User: The target is the bacterial sulfur carrier protein ThiS.

Target sequence: MRIFVNGKEQTFAKGITVSGLLELLNIKLHGIAVELNLEIVPKSRYAETVLRDSDKIEIVQMVGGG

Starting antibody Fv: VH: QVQLQESGPGLVKPSQTLSLTCSFSGFSLSTSGVGVGWIRQPSGKGLEWLAHINSYDIKFYNPSLKSRLTISKDTSKNQVSLKITSVTAADTAVYFCARFVFDLYAFDSWGQGTLVTVSS VL: DIQMTQSTSSLSASVGDRVTITCRASQSIDGDLNWYQQKPGKAVKLLIYWADSLASGVPSRFSGSGSGTDYTLTISSLQQEDFATYFCQQSYDDSLTFGQGTKLEIK

Expert: Every structure and binding outcome here is a computer prediction, not a measurement.

User: Numbering each chain sequentially, what do VH I58F, F102S and Y105R do in the first round?

Expert: Predicted binding is far weaker, so the start remains the running best. There, VH I58 rests against target L24, VH F102 covers target L22, E23 and L29, and VH Y105 hydrogen-bonds to target N26 while lying against K28. The variant has no reliable pose. Losing two aromatic rings from CDR-H3 may hurt, but no single mutation can be blamed.

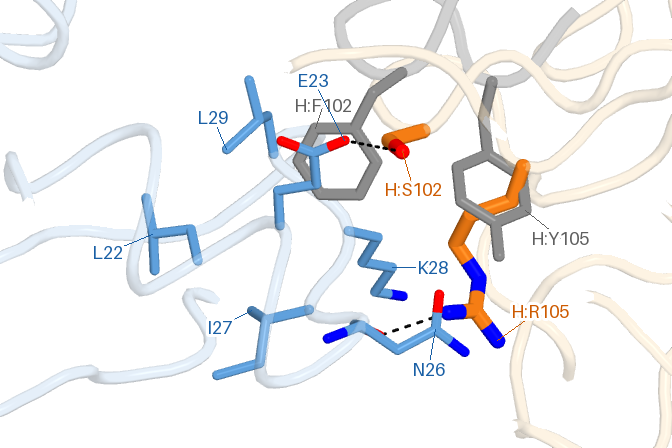
VH F102S and Y105R near target L22, E23, N26, K28 and L29, with old side chains gray, new ones orange and target residues blue. Dashes in these pictures mark polar contacts in a single prediction; the text follows the consensus of the predictions, so the two can differ.

User: What about VL D30N?

Expert: Predicted affinity rises, and this becomes the running best. Both side chains only graze target H30 from CDR-L1, though VL W50 gains a contact with target L29. Removing a negative charge while keeping the shape may suit this spot, but the local contacts don't explain the gain.

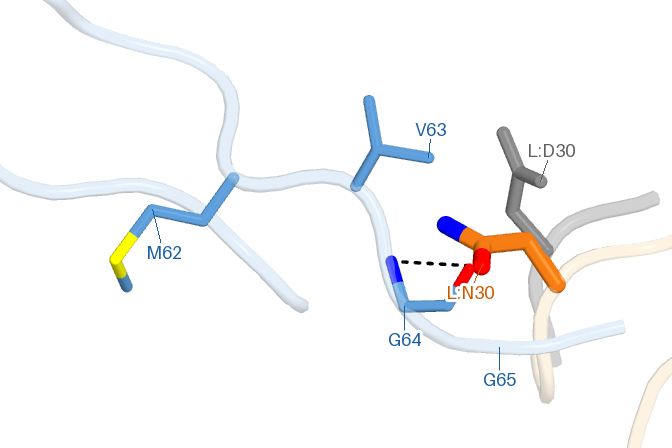
VL D30N with target M62, V63, G64 and G65.

User: How do VH S32V, VH F102H and VL D32E fare on top of that?

Expert: The variant scores above the running best, and all three carry forward. VH S32 only brushes target E23, whereas valine sits against target S19. VH H102 keeps the phenylalanine's contacts with target L22, E23 and N26, gives up L29, and hydrogen-bonds to the I27 backbone, which a phenyl ring cannot do.

VL E32 trades a hydrogen bond to target H30 for packing against it and forms a salt bridge with target K28, plausibly through its longer reach. Elsewhere, VH N54 and S55 engage target E23, and VL N30 gains a backbone hydrogen bond to target H30. The credit belongs to the set.

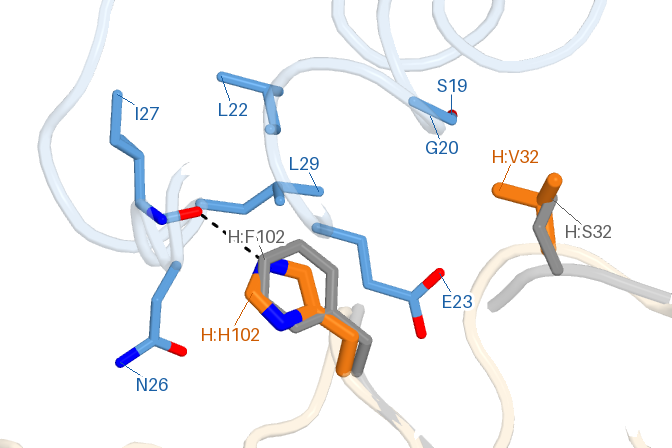
VH F102H and S32V among target S19, L22, E23, N26, I27 and L29.

User: And VH Y56G with VL S28N and D93R?

Expert: Computed binding goes down sharply, and the complex cannot be placed with confidence. In the running best, VH Y56 spreads over G20, E23 and L24 on the target helix, while VL S28 makes no lasting contact and VL D93 just skims target K28. Stripping away the tyrosine is the likeliest cause, though it isn't isolated here.

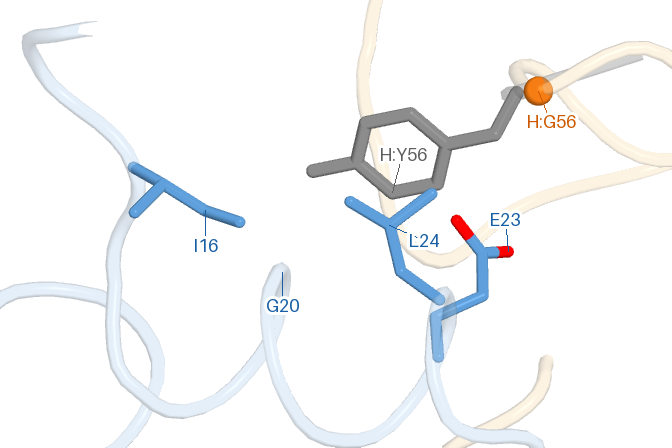
VH Y56G beside target I16, G20, E23 and L24.

User: What if VL N30D restores the aspartate?

Expert: The reversal is computed to be unfavorable, so asparagine stays. The backbone hydrogen bond to target H30 fades to a glancing touch. Because that bond uses the main chain, the side chain may act indirectly, through loop position or charge. Asparagine is now preferred in two backgrounds.

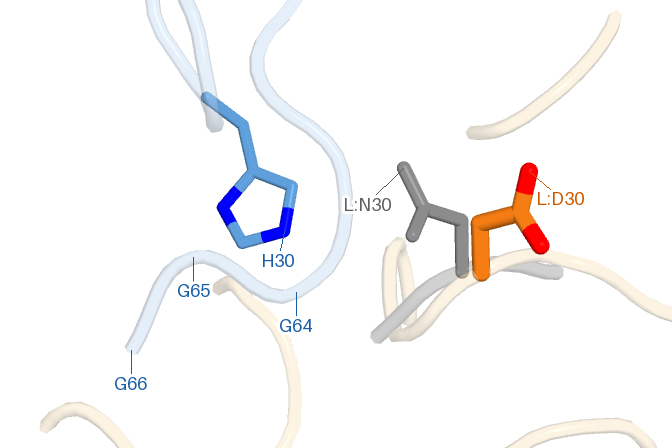
VL N30D with target H30, G64, G65 and G66.

User: What does VH V34M do?

Expert: Predicted binding is stronger, and methionine joins the running best. Either residue hardly reaches target E23, but nearby VH V32 gains contact with target G20. The longer side chain may shift CDR-H1 into a closer fit with the helix.

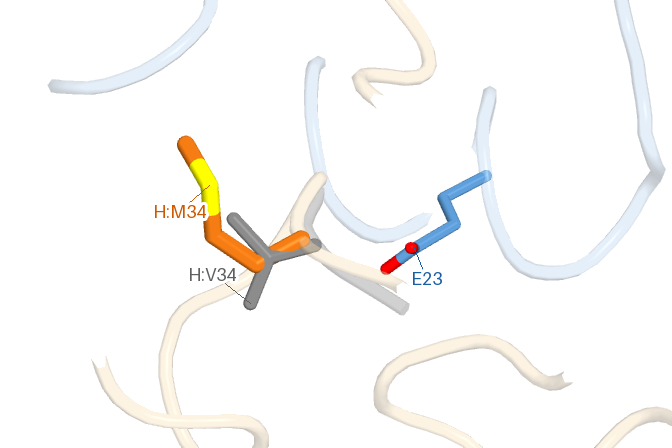
VH V34M near target E23.

User: How about VH F60I?

Expert: Predicted affinity falls steeply, so phenylalanine is kept. Its ring lies against target N26, which isoleucine scarcely reaches, and VH I58 also loses target L24. A shorter, branched side chain seems unable to replace the flat ring in this part of CDR-H2, despite being hydrophobic too.

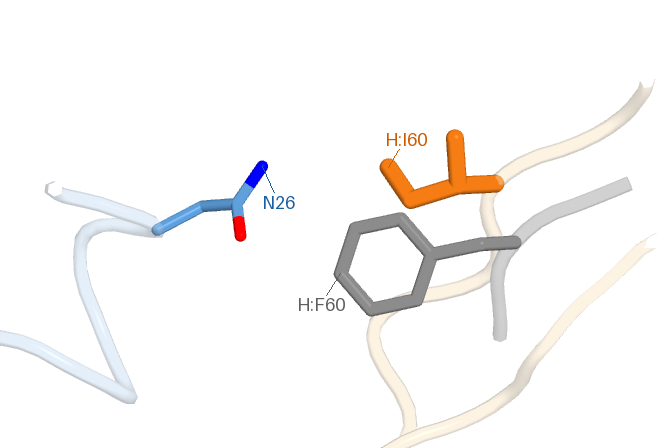
VH F60I next to target N26.

User: What happens with VH Y56L?

Expert: It scores far below the running best. Leucine still meets target E23 and L24 but misses G20, and VH V32 loses G20 as well. Glycine leaves an open patch on a helix, which a broad ring probably covers better than leucine can.

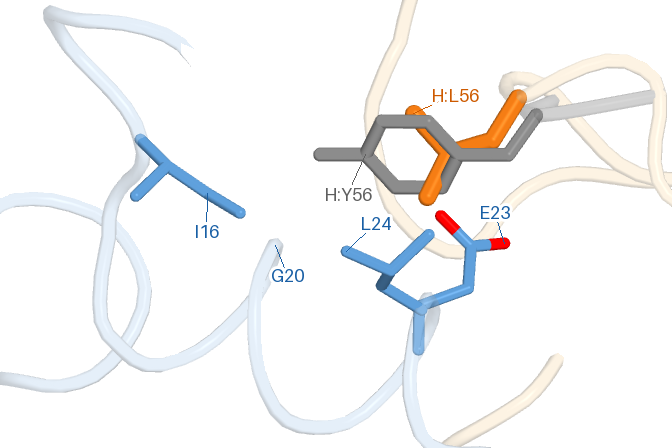
VH Y56L with target I16, G20, E23 and L24.

User: This round combines VH S55Y, VH H102K and VL W50T. What is the result?

Expert: Computed binding goes down a long way, and the antibody adopts a different pose. VH Y55 loses the serine's hydrogen bond to target E23, and VL T50 loses the tryptophan's contact with target H30. VH K102 still touches target N26 and bonds to the E23 backbone, but lets go of L22 and I27. With the whole pose shifted, the individual effects can't be separated.

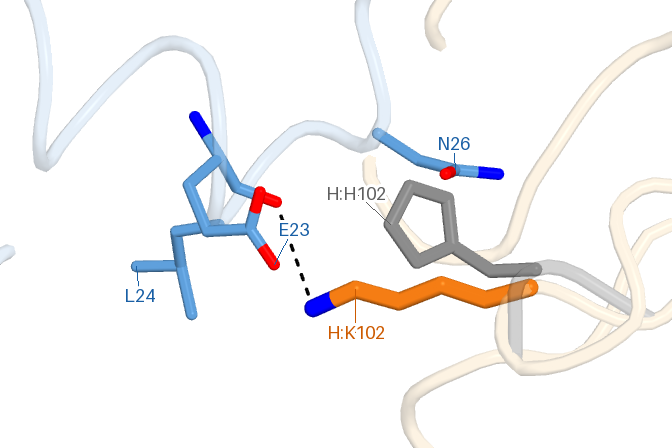
VH H102K near target E23, L24 and N26, with the old binder overlaid on the new pose.

User: And VH N54F with VL E32G and Y92N?

Expert: This set is computed to be highly unfavorable, with no dependable structure to inspect. Beforehand, VH N54 touches target E23, VL E32 pairs with target K28 and leans on H30, and VL Y92 bonds to K28 through its backbone. Glycine cannot keep the salt bridge, and phenylalanine may crowd target E23, but both explanations are inferences.

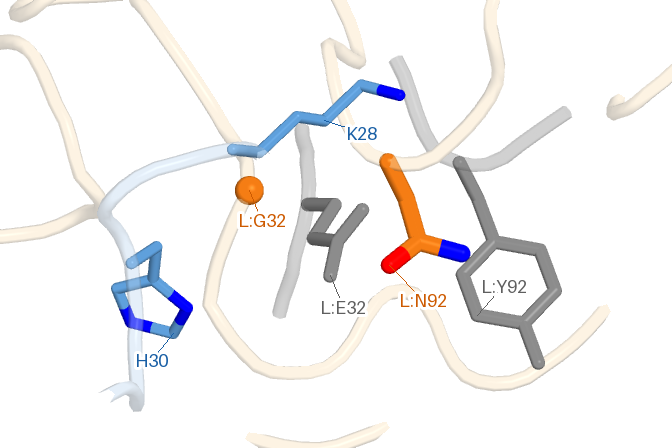
VL E32G and Y92N beside target K28 and H30.

User: What comes of VH I58Y, VH Y105I and VL G31S?

Expert: Predicted binding is much weaker, and the new contacts are uncertain. Isoleucine cannot reproduce the side-chain hydrogen bond from VH Y105 to target N26, and tyrosine may be too bulky where VH I58 meets target L24. VL G31 has only a faint contact with target H30 to lose. As in the first round, VH 58 and 105 change together, so neither is tested alone.

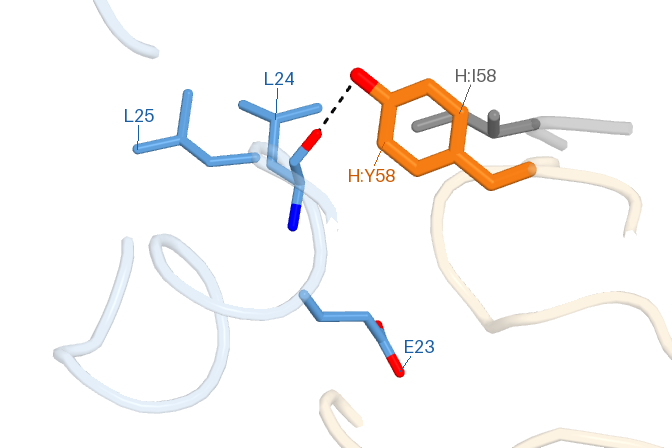
VH I58Y near target E23, L24 and L25.

User: How do VH V32L, VL W50Q and VL Y92H compare?

Expert: They score well below the running best, although many contacts survive. VL Q50 still meets target H30, VL H92 keeps the backbone bond to target K28, and VH Y56 gains a hydrogen bond to the target G20 backbone. However, VH L32 only brushes target T17, G20 and E23, where valine nestles against S19 and G20. That looser fit or the smaller VL side chains could account for the large drop.

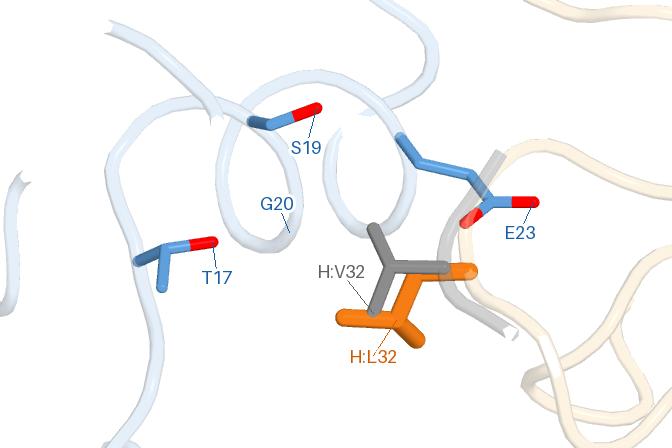
VH V32L with target T17, S19, G20 and E23.

User: What about VH V101N?

Expert: Predicted affinity is essentially unchanged, and the running best keeps valine. Neither residue holds a contact with the target, which probably explains why this CDR-H3 position tolerates a polar replacement.

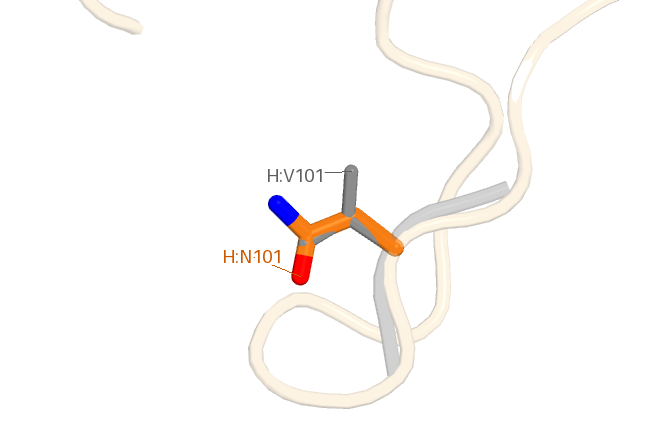
VH V101N, with no target residue close enough to draw.

User: And VH H102Y?

Expert: Computed binding goes down heavily. Tyrosine hydrogen-bonds to the backbone of target L22, I27 and K28, where histidine bonds only to I27, and it exchanges contact with N26 for L29. Meanwhile, VH V32 loses target S19 and VH S55 loses its bond to target E23. The larger ring may secure its own contacts by displacing neighboring loops, so extra hydrogen bonds need not mean a better interface.

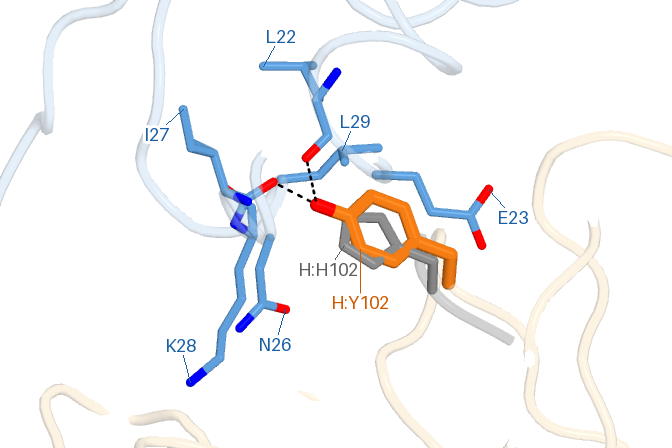
VH H102Y among target L22, E23, N26, I27, K28 and L29.

User: What does VH N54R do?

Expert: It is computed to be strongly unfavorable. Arginine keeps the contact with target E23, without forming a salt bridge, and adds a hydrogen bond to target N26. But VH H102 loses target N26 and VH V32 loses target G20, suggesting that the long side chain disturbs an already snug fit.

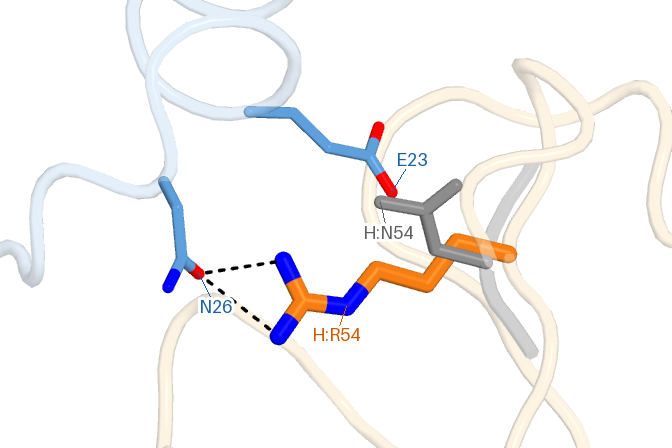
VH N54R beside target E23 and N26.

User: Which design comes out on top?

Expert: The one carrying VH S32V, V34M and F102H with VL D30N and D32E. Its predicted binding is far stronger than the start's, and its interface is modelled with confidence.

Final sequence: VH: QVQLQESGPGLVKPSQTLSLTCSFSGFSLSTVGMGVGWIRQPSGKGLEWLAHINSYDIKFYNPSLKSRLTISKDTSKNQVSLKITSVTAADTAVYFCARFVHDLYAFDSWGQGTLVTVSS VL: DIQMTQSTSSLSASVGDRVTITCRASQSINGELNWYQQKPGKAVKLLIYWADSLASGVPSRFSGSGSGTDYTLTISSLQQEDFATYFCQQSYDDSLTFGQGTKLEIK

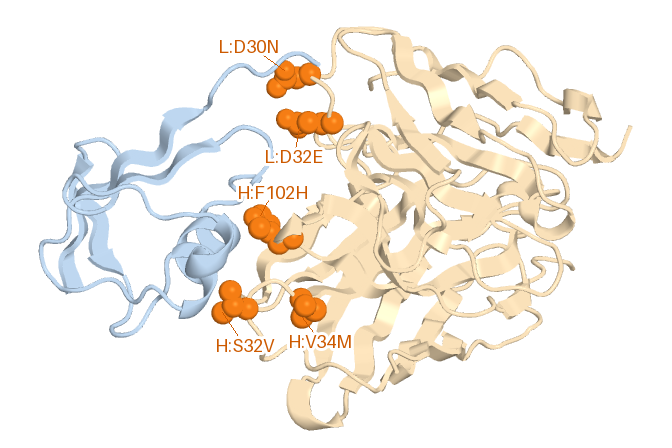
The whole final complex, with the target pale blue, the binder pale orange and side chains that differ from the start as orange spheres.

User: So what does this target want from a binder?

Expert: Along the target helix from S19 to L24, the predictions favor a broad ring at VH Y56 and a compact residue at VH N54. VH V32, S55 and I58 complete that surface, though their evidence comes from combined mutations. Around target N26 and I27, they favor aromatic VH F60 and the small polar ring of VH H102, probably helped by the hydroxyl of VH Y105.

At target K28 and H30, the favored design uses acidic VL E32, aromatic VL W50 and backbone hydrogen bonds from VL N30, S91 and Y92. Of these, only the preference for neutral VL N30 is tested alone. VH M34 appears to help indirectly.

The predictions argue against aliphatic replacements for the rings at VH 56 and 60, aspartate at VL 30, and larger residues at VH 54 or 102 that gain local bonds at their neighbors' expense.